The starting design was an antibody Fv set against a sulfurtransferase TusA family protein from Halocatena marina. All structures and outcomes here came from computational prediction, and real binding may differ.

Target sequence: MTTHKTAEVLDTTGQNCPMPVVKTKQTIDQLEEGAILEVLATDPGSMSDLAGWAAATSDVELIEQDERSEIFTHYVRKTDS

Starting design, with residues numbered sequentially along each chain: VH: QVQLVQSGAEVKKPGSSVKVSCKASGGTISRLLISWVRQAPGQGLEWMGWIRPSRGQENYAQKFQGRVIITADESSNTAYMELNSLKSEDTAVYYCAKGAVTYSANRLTILGFYLDIWGQGTMVTVSS VL: DIVLTQTPLSLPVSLGDQASISCRSSQSLVDSNGRTFLHWYLQKPGQSPKLLIYKVSNRDSGVPDRFSGSGSGTDFTLKISRVEAEDLGVYFCSQVTYSNTLTFGAGTKLELK

Folding the sequences together gives this model.
């Protein structure tokens, strides 16, 4: 009973903007509708960048964002268009 | 790695106040959620409140509203908890702890948190 | 206010036993988006509490896989498959409400028979 069933974990730690968004888009484009991608990042800019990207993108939904010990985790769902 | 180091034990008289410090290292206090929890001898854990300094946000347990003040000083990287009008039943170990926080993407609000790093605790004894 | 009720309050065991601790919430902890902020802490004698399991079932770093958390809605369980001496202490469940207030269960003391 986890908070989210994730299809894949994408590690973008150590990478600066825009790389977390770029890699998230590349990865989620390969996933099936309904899948949830867990994205790990260390750049605090990823919080606003992924939120802005998801808001502007019709086939994804940003579900939530975690912050723990300088690690940011973004949960992104592939939605239908 | 964030670490939290608290000030030493204190003995206080009823009616006085105490201010316990919580110094962070390996992280910036203003970017953290810092919560205060106390434990009376032989008792369970009791949440008092939390602060998010960079966001200007704070929240207090109803039991402590009006008696507790939680603050942070960015220049010393230290959070503080001040408890006023002390009574003997305020005798407890006081912990600071940092939150791991989940945010809503749409509104950037807190959905929940858990306390992942704890200070060592500060014994406060209230006696005449 | 949400009340967490832990049972049992004292759990005497022999080393190697399986142990099971219940945490029951006065209200459902699942929000409209399926999120549940129910956590478990272990406080060993003379120590600060330490995070054990977060968000129902996620083990914190360094927590052995003999610990597992489960549950949904109002009923949550922490299990220890084979109790070891370092597992003794008091276990607290905890939750955060939509108003971002934190509550704890009263604790379950895991102790030797």
């Amino acid at each position: 009973m986890t908070t989210h069933k994730t299809a894949e974990v994408l590690d973008t730690t150590g990478q600066n903007c825009p790389m977390p968004v770029v890699k998230t888009k590349q990865t989620i484009d390969q996933l099936e509708e309904g899948a949830i991608l867990e994205v790990l990042a260390t750049d605090p800019g990823s919080m606003s960048d992924l939120a802005g990207w998801a808001a502007a993108t019709s086939d994804v939904e940003l579900i939530e964002q975690d912050e723990r010990s300088e690690i940011f985790t973004h949960y992104v769902r592939k939605t239908d268009s | 790695q964030v670490q939290l180091v608290q000030s030493g034990a204190e003995v206080k008289k009823p009616g006085s106040s105490v201010k316990v410090s919580c110094k962070a290292s390996g992280g910036t206090i203003s970017r953290l959620l810092i919560s205060w929890v106390r434990q009376a001898p032989g008792q369970g854990l009791e949440w008092m409140g939390w602060i998010r300094p960079s966001r200007g946000q704070e929240n207090y347990a109803q039991k402590f509203q009006g008696r507790v003040i939680i603050t942070a000083d960015e220049s010393s990287n230290t959070a503080y908890m001040e408890l006023n009008s002390l009574k003997s039943e305020d005798t407890a170990v006081y912990y600071c702890a940092k939150g791991a926080v989940t945010y809503s993407a749409n509104r950037l609000t807190i959905l929940g948190f858990y306390l992942d790093i704890w200070g060592q605790g500060t014994m406060v004894t209230v006696s005449s | 206010d949400i009340v967490l009720t832990q049972t049992p309050l004292s759990l005497p065991v022999s080393l190697g036993d399986q142990a099971s601790i219940s945490c029951r919430s006065s209200q459902s902890l699942v929000d409209s988006n399926g999120r549940t902020f129910l956590h478990w802490y272990l406080q060993k004698p003379g120590q600060s509490p330490k995070l054990l399991i977060y968000k129902v079932s996620n083990r914190d770093s360094g927590v052995p896989d003999r610990f597992s958390g489960s549950g949904s809605g109002t009923d949550f369980t922490l299990k220890i498959s084979r109790v070891e001496a370092e597992d003794l202490g008091v276990y607290f469940c905890s939750q955060v409400t939509y108003s971002n207030t934190l509550t704890f269960g009263a604790g379950t003391k895991l102790e030797l028979k």

The heavy CDR3 loop lay along a target strand, with backbone hydrogen bonds from heavy V101 to target E67 and from heavy Y103 to target Q65. Light R35 and K55 formed salt bridges with target E64, K55 also reached target D66, and both chains gathered around target R68. Each round was compared with the baseline, the best design up to that point.

## Round 1: heavy 105

Heavy A105G made predicted binding stronger. The alanine had packed against target L62, whereas glycine only grazed target A51 and L62 through Q65, and heavy T102 stopped packing on target D66. Removing the methyl group may have let the loop settle more comfortably beside the strand. This became the baseline.

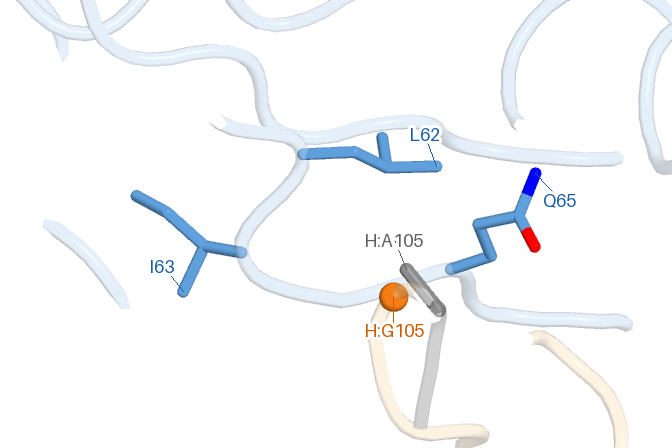
Heavy A105G beside target L62, I63 and Q65, with the old side chain gray, the new one orange and target residues blue. Only one of the repeated predictions is pictured each time, with dashes for its possible hydrogen bonds; a bond that most other predictions lack is treated as absent in the text.

## Round 2: heavy 100, 102 and 114

With heavy A100V, T102V and Y114Q together, predicted binding was much weaker. Heavy A100 and Y114 had packed on target R68, and heavy T102 had hydrogen-bonded to target D66 through a hydroxyl that valine lacks. The variant could not be placed reliably, and no single mutation could be blamed.

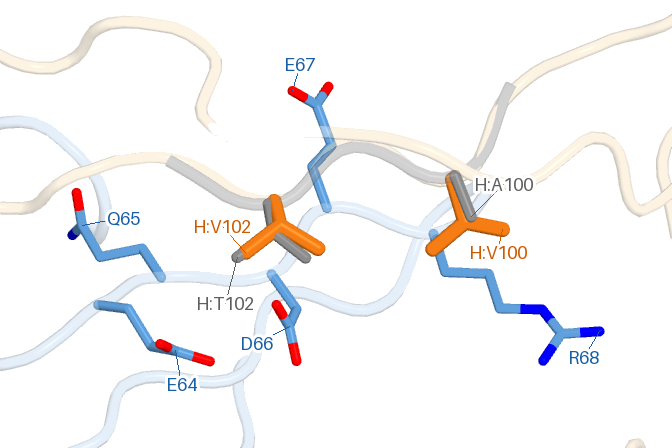
Heavy A100V and T102V, laid onto the earlier pose, beside target E64 through R68.

## Round 3: heavy 100

Heavy A100E alone weakened predicted binding sharply. Glutamate might seem a natural partner for target R68, against which the alanine had rested, but no dependable pose emerged. The site probably had little room for a larger side chain.

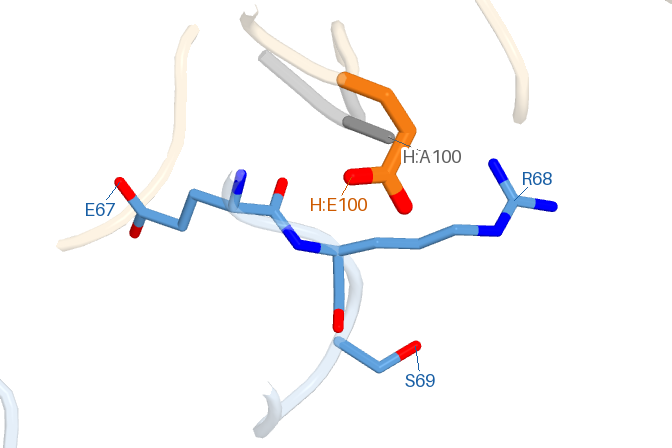
Heavy A100E near target E67, R68 and S69.

## Round 4: heavy 105

Heavy G105L gave weaker predicted binding. Leucine packed on target L62, I63 and E64, which glycine had only brushed. More contact brought no benefit, suggesting that a close backbone approach mattered more here than hydrophobic packing.

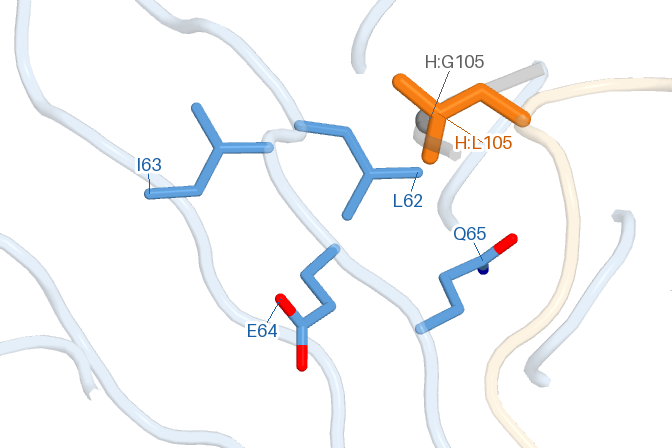
Heavy G105L beside target L62 through Q65.

## Round 5: heavy 101, 103 and 107

Combining heavy V101I, Y103F and R107T left predicted binding about the same. Both backbone bonds to the strand survived, and phenylalanine still packed on target M47, although the tyrosine's hydrogen bond to target E67 disappeared. Neither residue at heavy 107 made steady contact. The baseline stood.

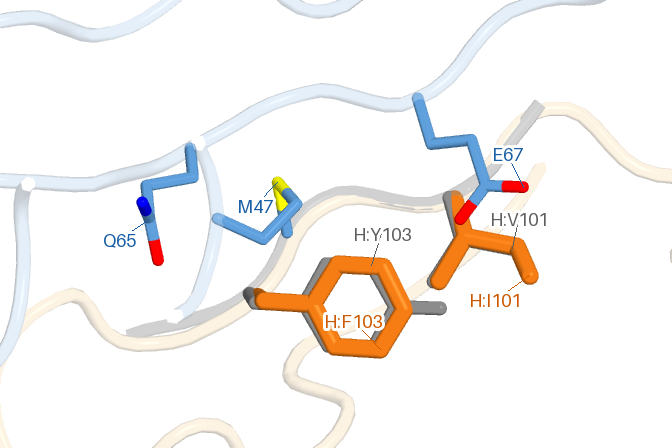
Heavy Y103F and V101I with target M47, Q65 and E67.

## Round 6: heavy 116

Predicted binding hardly moved with heavy D116E. The longer acid kept the salt bridge to target R68 and added packing and hydrogen bonds at target S69, while light N58 gained a bond to the backbone of target M1. These additions brought no clear advantage, and aspartate stayed.

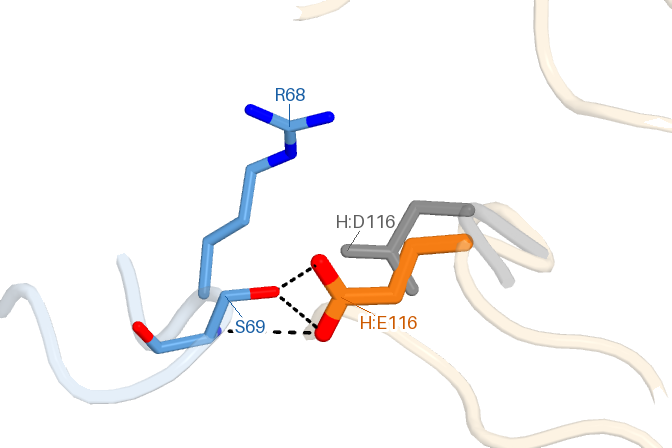
Heavy D116E beside target R68 and S69.

## Round 7: heavy 99

Heavy G99R led to far weaker predicted binding. The glycine had no steady target contact, and the variant had no trustworthy pose, so contacts offered no explanation. A bulky residue at the base of CDR3 may have distorted the loop.

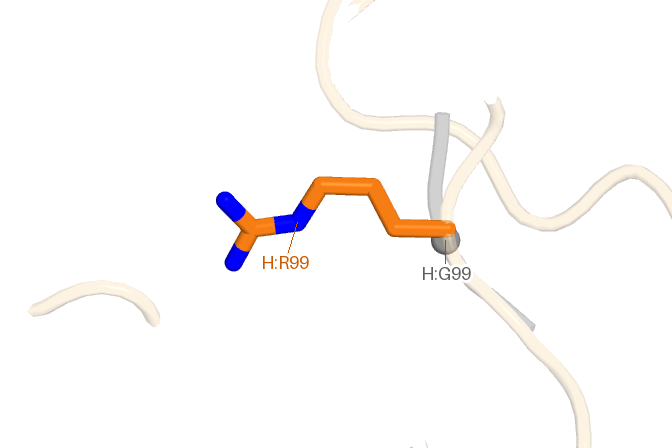
Heavy G99R laid onto the earlier pose, with no target residue close enough to draw.

## Round 8: heavy 103 and 114, light 98

Heavy Y103F, heavy Y114D and light Y98S together strengthened predicted binding. Phenylalanine kept the packing on target M47 and the backbone bond to target Q65, losing the bond to target E67. Light 98 made no steady contact before or after.

The main rearrangement surrounded target R68. Heavy D114 formed a salt bridge where tyrosine had packed, light Y54 gained packing, and heavy D116 and light D60 gave up their bridges. Light K55 also lost its bridge to target E64. A better setting for the arginine was a plausible cause, but no mutation was isolated. All three entered the baseline.

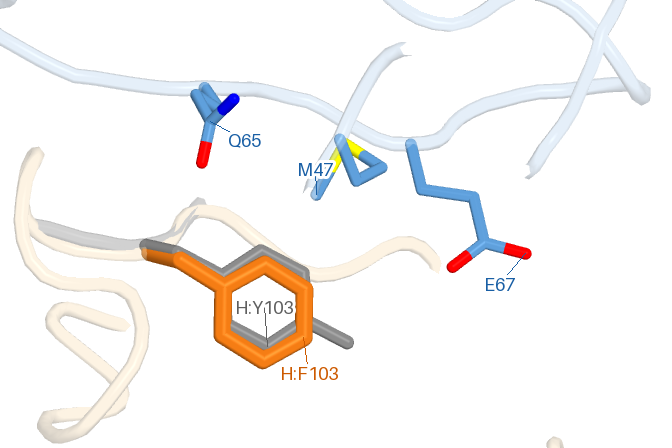
Heavy Y103F with target M47, Q65 and E67.

## Round 9: heavy 103

Predicted binding became much weaker with heavy F103K. Lysine still packed on target M47 and kept the backbone bond to target Q65, and light K55 regained its bridge to target E64. A flexible, charged chain was probably a poor substitute for the broad aromatic face that phenylalanine or tyrosine offered the methionine.

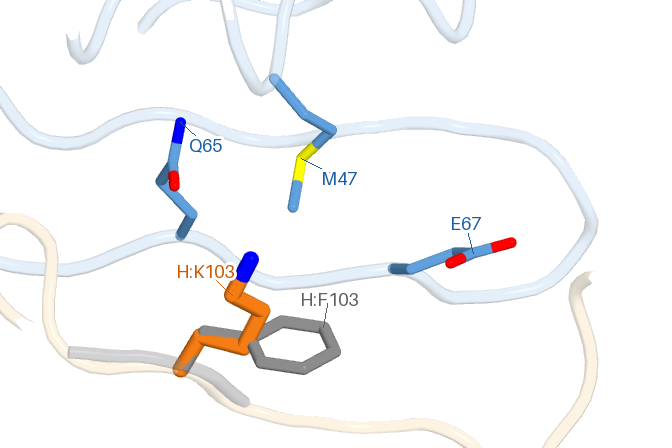
Heavy F103K with target M47, Q65 and E67.

## Round 10: heavy 103, 105 and 116

The combination of heavy F103K, G105T and D116A also weakened predicted binding greatly. In the baseline, heavy G105 now made a backbone hydrogen bond with target I63, while heavy D116 only skimmed target R68 and S69. The variant's placement was uncertain. Since the lysine had been costly alone, little could be learned about the other two.

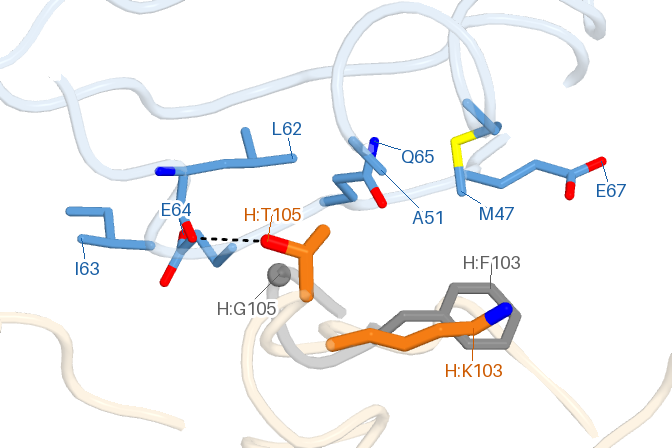
Heavy F103K and G105T among target M47, A51, L62 through Q65, and E67.

## Round 11: light 54

Light Y54M, a framework mutation, made predicted binding far weaker. Methionine still packed on target R68, and heavy D116 recovered its salt bridge there. The loss suggested that the tyrosine ring mattered, since aromatic faces can interact favorably with arginine's flat, charged end.

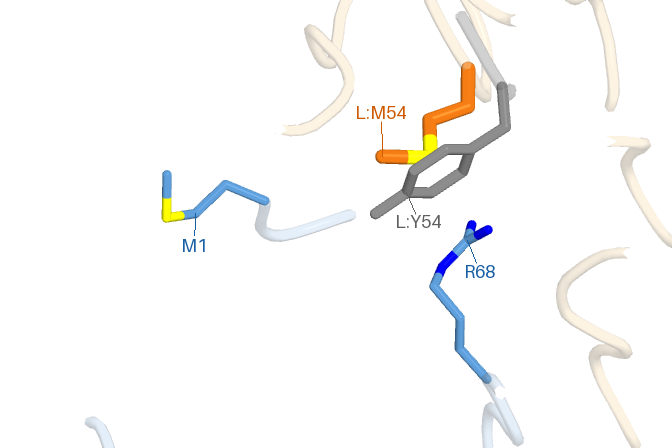
Light Y54M with target M1 and R68.

## Round 12: light 54

Under light Y54Q, predicted binding fell steeply. Glutamine both packed on target R68 and hydrogen-bonded to it, and light N58 gained a bond to target T2. Polar contacts apparently could not stand in for the ring either.

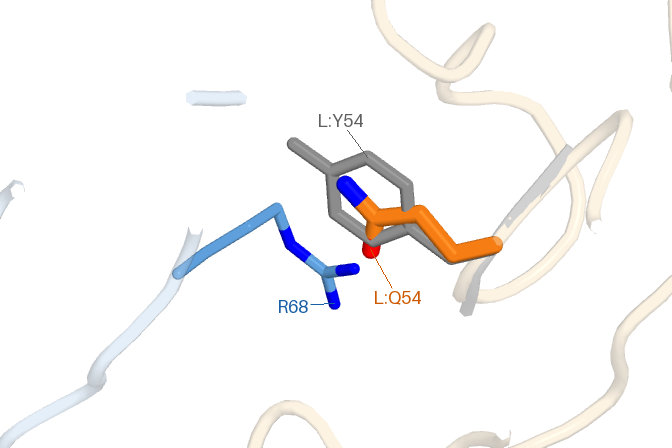
Light Y54Q beside target R68.

## Round 13: heavy 116

Heavy D116E, tried on the newer baseline, gave stronger predicted binding. Where aspartate had made only slight contact, glutamate packed on target R68 and hydrogen-bonded to the side chain and backbone of target S69. It came close to the like charge of target E67, but heavy K98 gained a salt bridge to that residue. Light R35 lost its packing on target E64.

This mutation had been neutral in round 6. With heavy D114 now pairing with the arginine, the extra reach may have become more useful. It was carried forward.

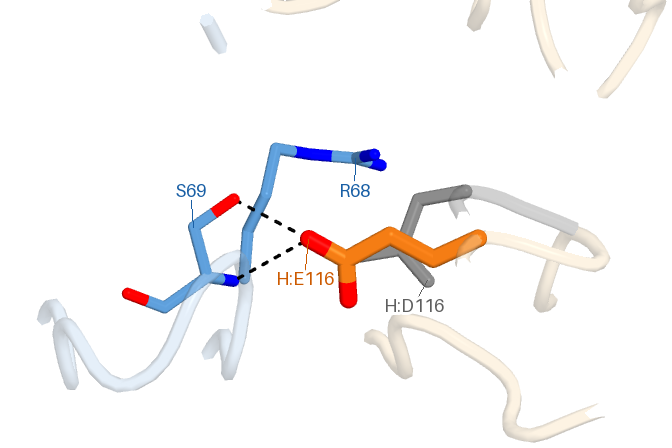
Heavy D116E beside target R68 and S69.

## Round 14: heavy 102 and 105, light 54

Heavy T102D, heavy G105P and light Y54G together left predicted binding much weaker. No reliable pose was found, and each mutation had a possible cost. Aspartate would face the acidic target E64 and D66, proline lacks a backbone NH and could disturb the pairing with target I63, and glycine removed the ring beside target R68.

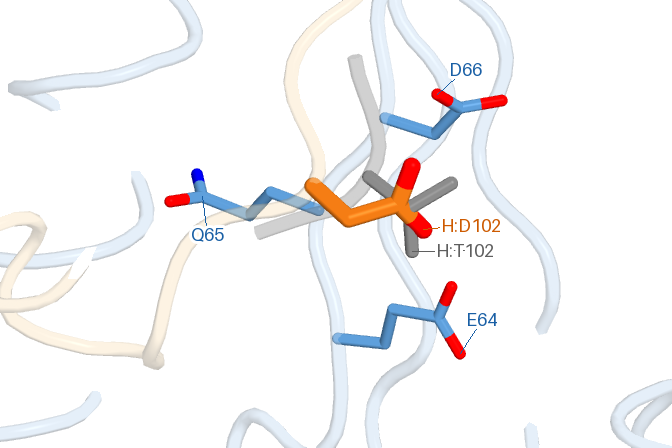
Heavy T102D near target E64, Q65 and D66.

## Round 15: heavy 106

Heavy N106R made little difference to predicted binding. Neither residue touched the target steadily, so the added positive charge found no lasting partner on the acidic strand. Asparagine stayed.

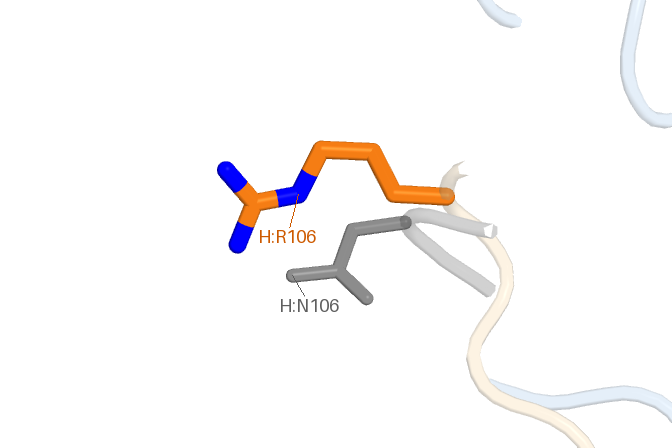
Heavy N106R, with no target residue close enough to draw.

## Round 16: heavy 107

With heavy R107T alone, predicted binding was essentially unchanged. The position had no steady contact either way. Light R35 gained a bond to the backbone of target I63 and light K55 a bridge to target E64, but the baseline was not displaced.

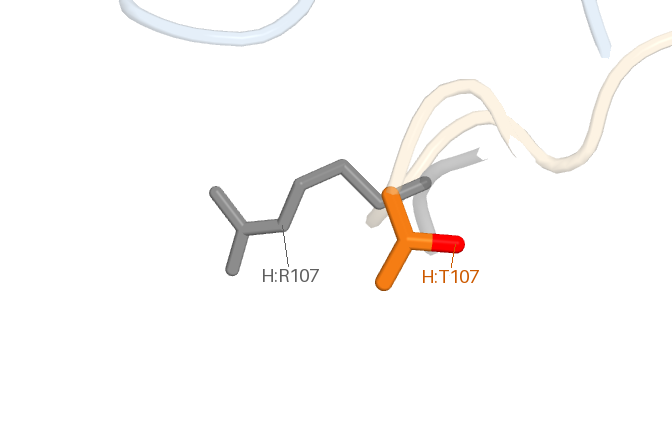
Heavy R107T, with no target residue close enough to draw.

## Round 17: light 58

Light N58D kept predicted binding about level. Aspartate hydrogen-bonded to the backbone of target M1, which asparagine had only grazed. A bond to a possibly mobile chain end may have been worth little, and the mutation was not kept.

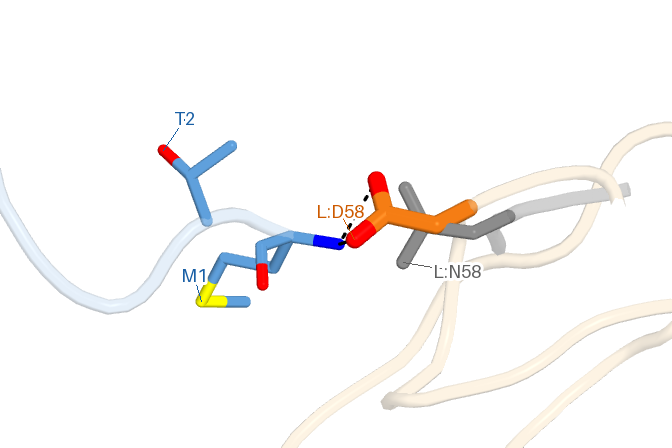
Light N58D beside target M1 and T2.

## Round 18: heavy 101, light 34 and 54

Heavy V101P, light G34S and light Y54L together produced weaker predicted binding. Proline kept the backbone bond to target E67 and added packing, light 34 stayed out of steady contact, and leucine scarcely reached target R68. Heavy E116 gained a bridge to that arginine, while heavy K98 lost its bridge to target E67. Losing the ring fitted the earlier results at light 54, though its share could not be separated.

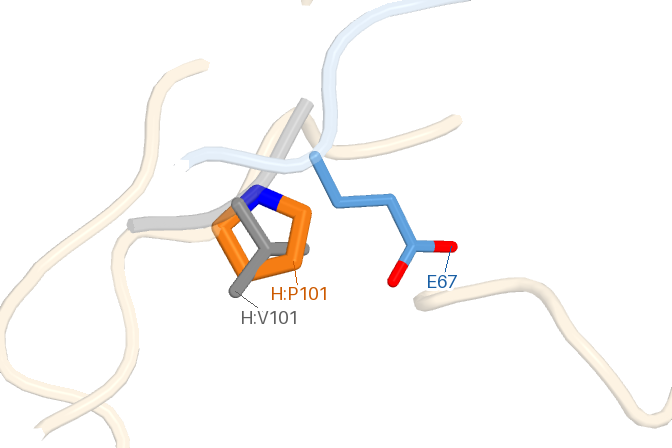
Heavy V101P beside target E67.

## The final design

The best design came from round 13 and carried heavy A105G, Y103F, Y114D and D116E with light Y98S. Its predicted binding was much stronger than the starting design's, and its interface was modelled with confidence.

Final design: VH: QVQLVQSGAEVKKPGSSVKVSCKASGGTISRLLISWVRQAPGQGLEWMGWIRPSRGQENYAQKFQGRVIITADESSNTAYMELNSLKSEDTAVYYCAKGAVTFSGNRLTILGFDLEIWGQGTMVTVSS VL: DIVLTQTPLSLPVSLGDQASISCRSSQSLVDSNGRTFLHWYLQKPGQSPKLLIYKVSNRDSGVPDRFSGSGSGTDFTLKISRVEAEDLGVYFCSQVTSSNTLTFGAGTKLELK

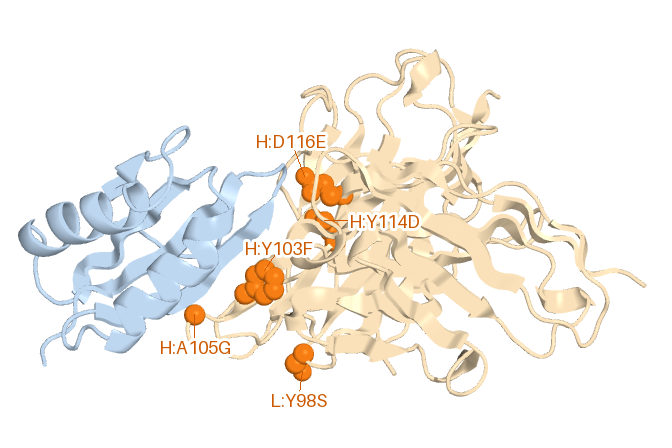
The whole final complex, with the target pale blue, the binder pale orange and side chains that differ from the start as orange spheres.

The predictions favored a heavy CDR3 paired with the target strand through backbone bonds from heavy 101, 103 and 105 to target E67, Q65 and I63. They favored glycine at heavy 105, an aromatic ring at heavy 103 against target M47, and the small residues at heavy 99 and 100. Target R68 was best served by tyrosine at light 54, in a setting that included aspartate at heavy 114 and glutamate at heavy 116 reaching target S69.

Target E64, D66 and E67 were met by the basic light R35, light K55 and heavy K98, with heavy T102 also bonding to D66, although none of these was tested alone. The substitutions tried at heavy 106, heavy 107 and light 58 mattered little. The predictions weighed against bulk at heavy 99, 100 or 105, and against trading either aromatic ring for a flexible chain, even one that kept or added contacts.